# Worked Problems in Binder Design: A Nanobody Against a *Venturia* AA1-like Protein

The target is an AA1-like domain-containing protein from the fungus *Venturia*; the sequence shown may be one domain of it. The binder is a nanobody, numbered sequentially along its chain.

Target sequence: MVSFTTLFATVAATASIVAASPFTRPDPPTTSACGGSNDEVLKITDFFSRKYDGINIATLGFNISATNGGELNFRCAPYDPAIDATAAQFEDKRVYFCAKDSSFSFSFENAANQLYLWQTIVTDTNILVGNGTIPNYCHAGGSSQTDMVCQQVADVNITMVQSA

Starting binder sequence: EVQLVESGGGLVQAGGSLRLSCAASGSVFSNVLMGWYRQAPGKQRVVVASIVSPTRTAYSNSVKGRFTISRDNAKNTVYLQMNSLKPEDTAVYYCWLFGVRLERYWGQGTQVTVSS

Predicted structure:
Amino acid sequence: MVSFTTLFATVAATASIVAASPFTRPDPPTTSACGGSNDEVLKITDFFSRKYDGINIATLGFNISATNGGELNFRCAPYDPAIDATAAQFEDKRVYFCAKDSSFSFSFENAANQLYLWQTIVTDTNILVGNGTIPNYCHAGGSSQTDMVCQQVADVNITMVQSA
Amino acid sequence: EVQLVESGGGLVQAGGSLRLSCAASGSVFSNVLMGWYRQAPGKQRVVVASIVSPTRTAYSNSVKGRFTISRDNAKNTVYLQMNSLKPEDTAVYYCWLFGVRLERYWGQGTQVTVSS
Repeated sequence: MVSFTTLFATVAATASIVAASPFTRPDPPTTSACGGSNDEVLKITDFFSRKYDGINIATLGFNISATNGGELNFRCAPYDPAIDATAAQFEDKRVYFCAKDSSFSFSFENAANQLYLWQTIVTDTNILVGNGTIPNYCHAGGSSQTDMVCQQVADVNITMVQSA
Repeated sequence: EVQLVESGGGLVQAGGSLRLSCAASGSVFSNVLMGWYRQAPGKQRVVVASIVSPTRTAYSNSVKGRFTISRDNAKNTVYLQMNSLKPEDTAVYYCWLFGVRLERYWGQGTQVTVSS
């Protein structure tokens, strides 16, 4: 639970470009703005969601890390800039920043366990997008008879490609 | 499901200004990425500007400092203020946005012509 505040920024000091994100900016993808052959591949781990009513997601989070030798490693949670805070109640059909000033945004479709990602960098018109299914297992959460916790059961790789 | 309508194009002399508007209707959600592309005669459609929030904007190098993108979430409208226009800015300007499942929606385009 510490990863955001450590901001791997000190570790990612080798990255020449730092976004106004609370965590280290991803290393430049192995793909260029010109769409080379090396796509950025992100690993999604430690996805967790909680459904106090057993149906609707109240809170969720997951880790995004680089797989192509990059230093990116941070926790994503649904930040809503309209209220300058993490959303108190998650909504299926909304886009959230991963954190305040994050270069990453996401939406998550609860019924399909489908994660959708956008990566934008403040000074760069390139938009990288990707998606993947997050396999998870749900069990009793313990705070009530309907409380449910869902945890990721396998790592997921998401290939990020330039959106034309 | 989502419809985009551009307006504000026209003929203007070099050095002049135009403001393009793009109104989105249908199932548009907050915090979606929106922007502008342009296509000059005989050329590929290229990025002009993008916006996800008032502080999260990006511009192509050819327009940086001259163009400003903004959005009004209450009206689901994105704007492109174009100042110091040059003949090389002549193009059809297209508005676009993403849906929440990475769908891409495009407008019909609006012609901008900059005379010298």

Every structure and outcome here is computed, not measured: likely, but unverified.

The modelled site on the target has three neighborhoods. An apolar strand patch is built from W118, I127 and V129, with T120 and T125 beside it. A second region, K93 to F97, mixes positive charge with apolar surface. At the edges lie the acid E109 and the chain end, S163 and A164. In the starting binder, CDR3 residues F98 and L102 cover the strand patch, R101 forms a salt bridge with E109, and CDR1 residue N31 hydrogen-bonds to the backbone of V95.

Each candidate below is compared with the running best, which at first is the starting binder.

## 1. L33->P, S50->L and F98->Y

Problem: In the binder, L33 (CDR1) touches the target's T120 and I127, S50 (CDR2) has no steady target contact, and F98 (CDR3) lies against W118, I127, V129 and S163. What happens when all three change?

Solution: The model gives a predicted gain, and the trio becomes the running best. P33 now meets W118 and I127, L50 reaches T125 and I127, and Y98 keeps the strand patch while hydrogen-bonding to S163. A likely reason is that the binder adds apolar contact and a polar partner for S163, though the three shares cannot be separated.

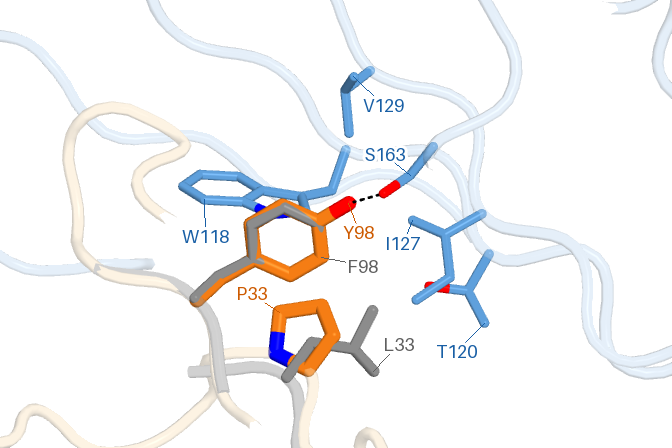
Close-up of F98->Y and L33->P with the target's W118, T120, I127, V129 and S163; old side chains are gray, new ones orange and target residues blue. These views use one predicted model apiece and draw its polar contacts as dashes; only those that persist from model to model count as bonds in the text.

## 2. Y59->Q

Problem: Binder residue Y59, in CDR2, only grazes the target's T125. Does a smaller, polar glutamine matter there?

Solution: Hardly: the computed effect is neutral, and the running best stands. Q59 grazes T125 just as lightly, although nearby V47 loses its own contact with T125. Presumably a side chain that does so little at the interface can change at little cost.

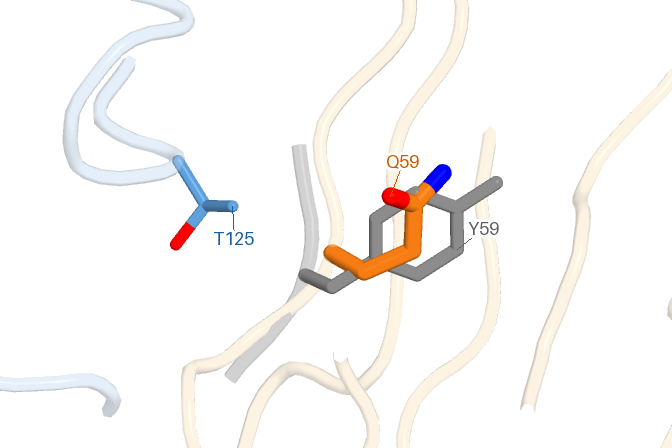
Close-up of Y59->Q beside the target's T125.

## 3. S30->A, W96->M and V100->L

Problem: S30 (CDR1) lies at the margin of V95. In CDR3, W96 touches I127, while V100 meets K93, R94 and V95 and makes a backbone H-bond to S107. How does the combined candidate compare?

Solution: It is computed to be favorable, and all three substitutions are carried forward. A30 stays marginal and M96 loses steady target contact. L100 keeps K93, R94 and the backbone bond to S107, but not V95. Elsewhere, L50 reaches N126 and Y59 gains a backbone H-bond to T125. These gains may outweigh the contact lost at 96, but no single substitution can be credited.

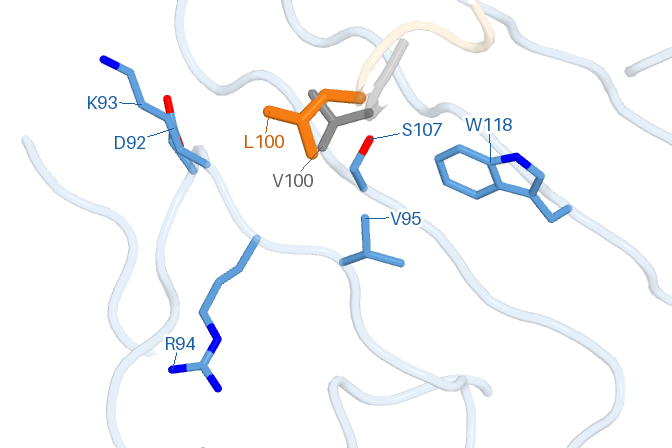
Close-up of V100->L, with the old binder laid onto the new pose, near the target's D92, K93, R94, V95, S107 and W118.

## 4. V52->I

Problem: V52, in CDR2, touches the target's F97 and T120. Does a slightly larger apolar side chain improve on it?

Solution: No real change is predicted, so V52 stays. I52 keeps T120 but leaves F97, which S53 now touches; P54 gains P81, while L50 loses N126. Valine and isoleucine are chemically close, which fits a result in which small gains and losses appear to cancel.

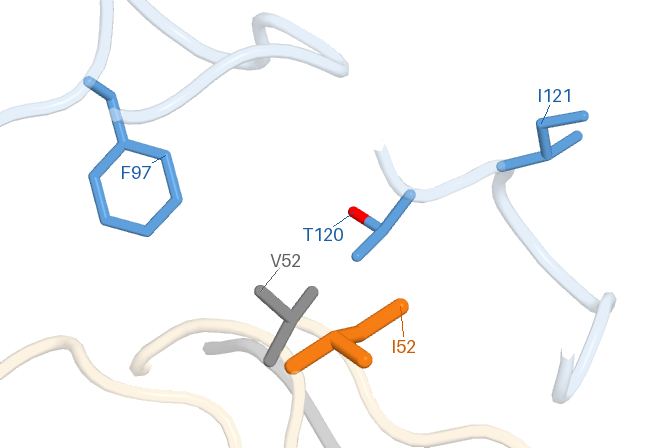
Close-up of V52->I with the target's F97, T120 and I121.

## 5. R104->L

Problem: R104, in CDR3, forms a salt bridge with the target's D27, and its side chain hydrogen-bonds to the backbone of S163. Can an apolar leucine replace it?

Solution: Yes, with a predicted gain, and L104 joins the running best. The leucine gives up those polar contacts and rests on A164, which framework residue W106 now touches too. R56 also gains D101. Because this substitution is made alone, the gain belongs to it; the likely reason is that an apolar side chain suits the apolar A164.

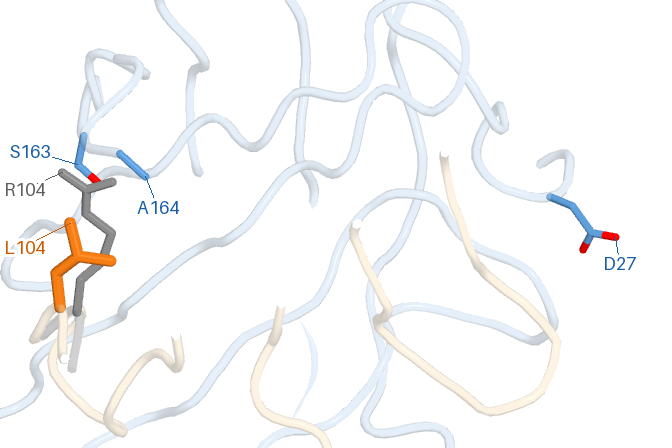
Close-up of R104->L with the target's D27, S163 and A164.

## 6. P33->F, R56->L and L102->I

Problem: P33 touches W118 and I127. R56 meets D101 and hydrogen-bonds through its side chain to the backbone of S102. L102 covers Y116, W118, V129 and G130. What do a large aromatic, the loss of a charge and a reshaped leucine do together?

Solution: They bring a large predicted loss, and the running best is unchanged. The binder's pose shifts: F33 moves toward V95, F97 and S105 while keeping W118, and L56 meets P81 and F97. I102 retains all of its predecessor's contacts. Leucine cannot replace R56's H-bond, which may contribute, but the blame cannot be divided.

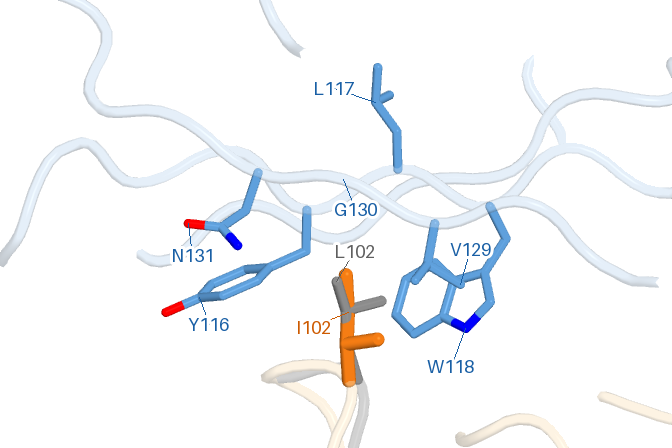
Close-up of L102->I with the target's Y116, L117, W118, V129, G130 and N131.

## 7. Y98->K, L102->F and L104->N

Problem: Y98 lies on W118, I127 and V129 and hydrogen-bonds to S163. L102 covers Y116, W118, V129 and G130, and L104 rests on A164. How does this CDR3 candidate fare?

Solution: It is computed to be strongly unfavorable and is dropped. The pose shifts again. K98 keeps I127 and the bond to S163 but loses W118 and V129; F102 holds the same four residues, and N104 hardly meets A164. A charged lysine is a plausible poor match for the apolar patch, though the other two substitutions may share the loss.

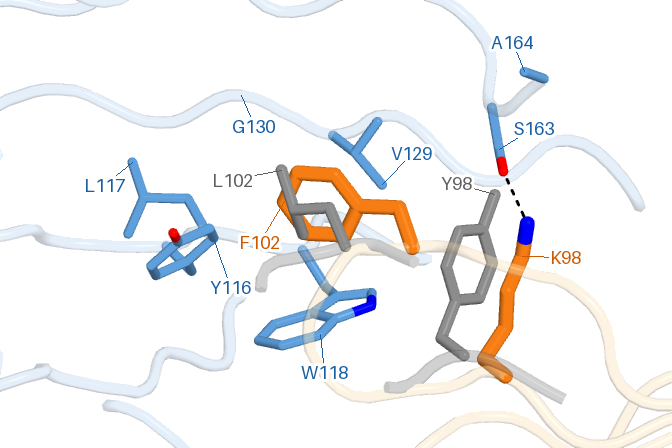
Close-up of L102->F and Y98->K with the target's Y116, L117, W118, V129, G130, S163 and A164.

## 8. T55->L, Y98->A and G99->E

Problem: T55 (CDR2) sits near D101 with little contact, and G99 (CDR3) is similarly marginal to W118. Y98 has the strand patch and the S163 bond described above. Can the site accommodate all three changes?

Solution: Apparently not: the predicted loss is large, and the running best remains. The model does not settle on a reliable placement, so no new contacts can be read. Alanine is too small to replace tyrosine's contacts, a possible factor alongside the acid placed at 99.

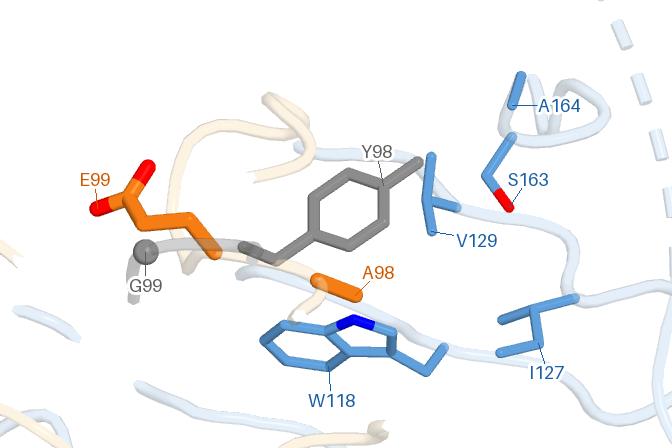
Close-up of Y98->A and G99->E with the target's W118, I127, V129, S163 and A164.

## 9. F29->W

Problem: F29, in CDR1, lies against the target's K93. Does a larger aromatic do more?

Solution: The prediction is a tie, and F29 is retained. W29 keeps the K93 contact, while R56 loses D101. Both side chains are aromatic and meet the same lysine, which probably explains the similarity.

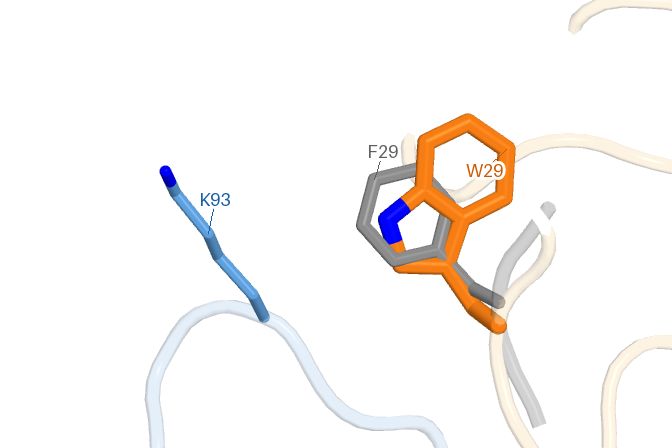
Close-up of F29->W with the target's K93.

## 10. N31->V, G99->L and R101->E

Problem: N31's side chain hydrogen-bonds to the backbone of V95 and touches F97. G99 is marginal to W118. R101 pairs with E109 and lies on Y116. What follows from changing all three?

Solution: A large loss is predicted, and none is kept. V31 still touches V95 and F97, and its backbone bonds to S105, but the side-chain bond to V95 is gone. L99 remains marginal. E101 now faces E109, and like charges repel, which is a likely contributor rather than a proven cause.

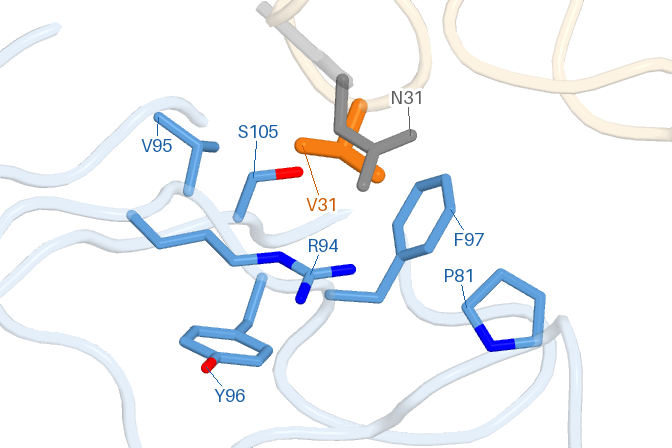
Close-up of N31->V with the target's P81, R94, V95, Y96, F97 and S105.

## 11. Y98->W

Problem: Y98 combines apolar contact with W118, I127 and V129 and an H-bond to S163. What if only this residue becomes tryptophan?

Solution: This single substitution is computed to be highly unfavorable; Y98 stays. W98 still lies on W118, I127 and V129 and also touches S163, but the H-bond disappears. That lost bond is one likely reason, since the aromatic contacts survive.

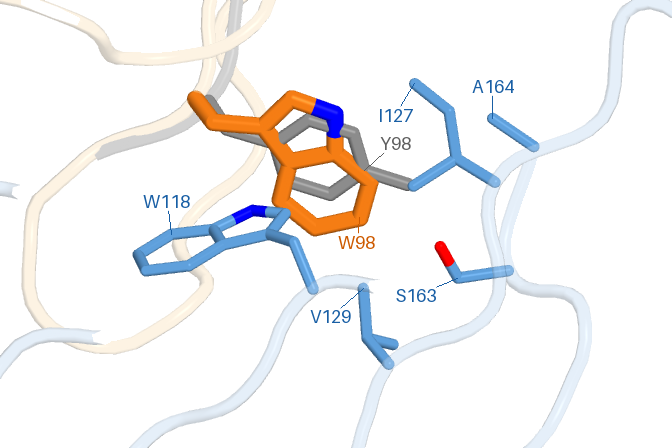
Close-up of Y98->W with the target's W118, I127, V129, S163 and A164.

## 12. F29->Y, V32->G and V52->L

Problem: F29 touches K93, V32 (CDR1) is marginal to V95, and V52 meets F97 and T120. How do these changes combine?

Solution: Poorly, with a large predicted loss; the running best is kept. Y29 moves from K93 to V95, G32 stays marginal, and L52 holds only T120. N31 loses its bond to V95, and P33 loses I127. Glycine is flexible and may loosen CDR1, but the test does not isolate it.

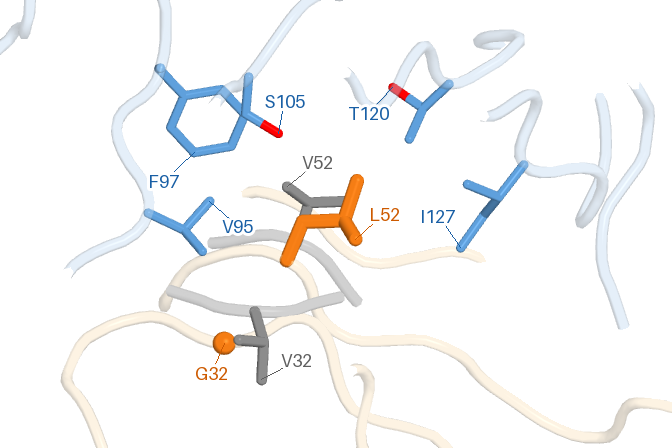
Close-up of V52->L and V32->G with the target's V95, F97, S105, T120 and I127.

## 13. F29->W, P33->A and Y98->E

Problem: F29 touches K93, P33 meets W118 and I127, and Y98 holds the strand patch and S163. Can tryptophan, alanine and glutamate take over?

Solution: The candidate suffers a large predicted loss and is set aside. Its modelled placement is too uncertain to assign contacts. F29->W alone is neutral, so suspicion falls on the other two or on the combination; a charged glutamate would suit the apolar patch badly.

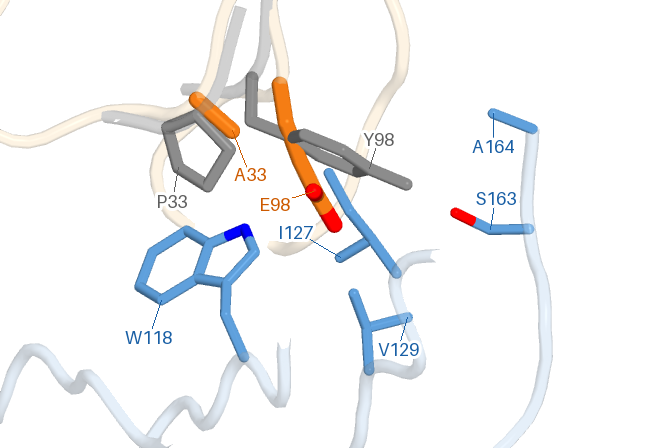
Close-up of Y98->E and P33->A, with the variant laid onto the earlier design's pose, near the target's W118, I127, V129, S163 and A164.

## 14. S53->G

Problem: S53, in CDR2, touches the target's F97. Does removing its side chain matter?

Solution: Little difference is predicted, so S53 remains. G53 almost loses F97, and N31 leaves it as well, but A30 gains contact with R94 and a backbone H-bond with V95, while P54 reaches P81. These shifts plausibly offset one another.

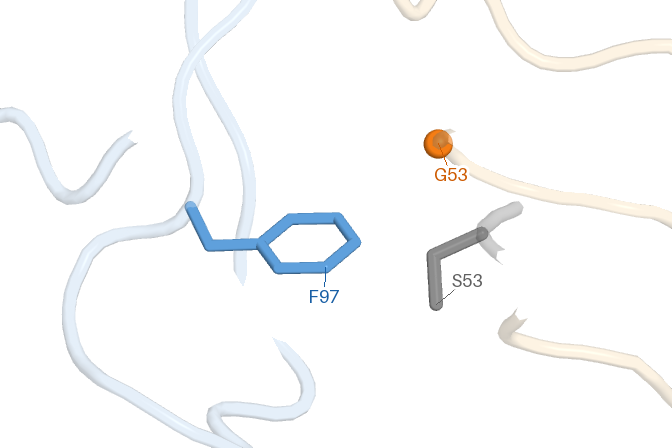
Close-up of S53->G with the target's F97.

## 15. A30->F, N31->I and L104->Y

Problem: A30 is marginal to V95, N31 bonds to the backbone of V95 and touches F97, and L104 rests on A164. Do three larger or more apolar side chains help?

Solution: No: the combination is computed to be far worse, and the running best persists. Without a dependable pose, its contacts cannot be described. Isoleucine cannot make N31's side-chain H-bond, one possible factor among three.

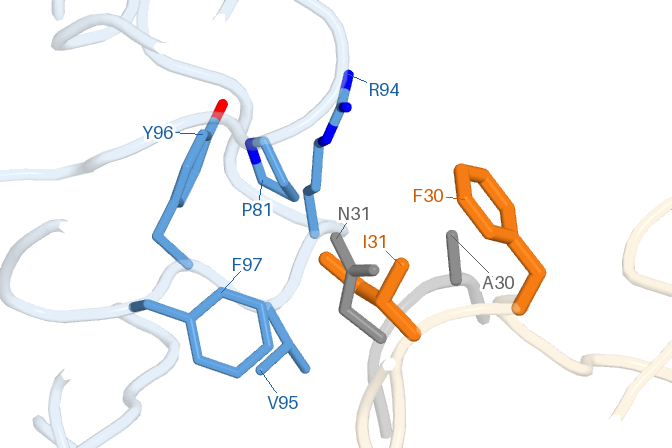
Close-up of N31->I and A30->F, with the variant laid onto the earlier design's pose, near the target's P81, R94, V95, Y96 and F97.

## 16. L102->Y

Problem: L102 covers Y116, W118, V129 and G130. Would tyrosine, which is larger and carries a hydroxyl, serve better?

Solution: It brings a large predicted loss, and L102 stays. Y102 keeps all four contacts, adds L117, and hydrogen-bonds to the backbone of L117 and G130. Meanwhile F29 loses K93, Y37 loses A164 and L50 loses N126. The local contacts do not explain the result; disturbance elsewhere may.

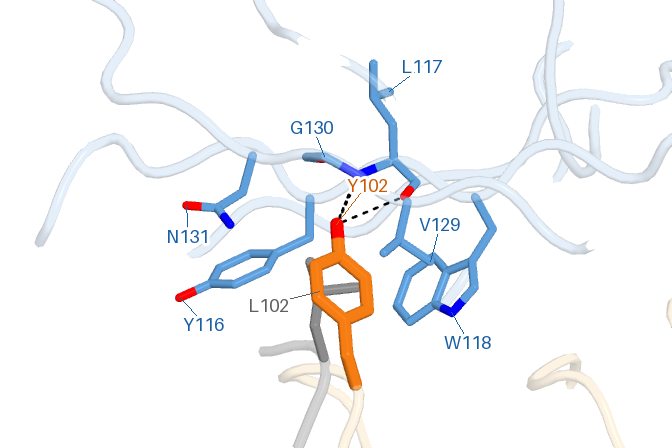
Close-up of L102->Y with the target's Y116, L117, W118, V129, G130 and N131.

## The overall best

The overall best is the candidate from problem 5, which carries L33->P, S50->L, F98->Y, S30->A, W96->M, V100->L and R104->L. It is predicted to be far better than the starting binder.

Final binder sequence: EVQLVESGGGLVQAGGSLRLSCAASGSVFANVPMGWYRQAPGKQRVVVALIVSPTRTAYSNSVKGRFTISRDNAKNTVYLQMNSLKPEDTAVYYCMLYGLRLELYWGQGTQVTVSS

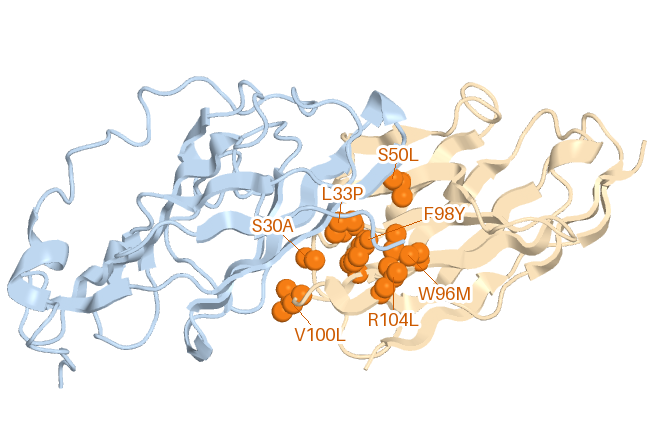
The whole final complex, with the target pale blue, the binder pale orange and the side chains that differ from the start shown as orange spheres.

## What this target wants from a binder

The predictions favor an apolar CDR3 core with a few well-placed polar groups. At 98, tyrosine suits W118, I127 and V129 while bonding to S163. Tryptophan alone is predicted to be much worse there, and candidates with lysine, alanine or glutamate also fail, though always with other changes. At 102, leucine is the safest choice: tyrosine fails alone, and isoleucine and phenylalanine fail in combinations. New contacts at this position do not guarantee a gain.

At 104, leucine beside A164 is favored over arginine, even at the cost of a salt bridge; asparagine and tyrosine appear only in failed combinations. At 101, arginine matches the acid E109, and an acid there is best avoided, though its reversal is never tested alone.

Around V95 and F97, asparagine at 31 offers a side-chain H-bond that valine and isoleucine cannot make; both appear only in losing groups. Proline at 33, leucine at 50 and leucine at 100 belong to winning groups, so their separate value remains open. Arginine at 56 is worth keeping for its polar contacts near D101 and S102, again without an isolated test.

Some positions look tolerant: 29 accepts tryptophan, 52 isoleucine, 53 glycine and 59 glutamine, each with little predicted change. The predictions favor leaving the central CDR3 contacts intact and exploring these edges one substitution at a time.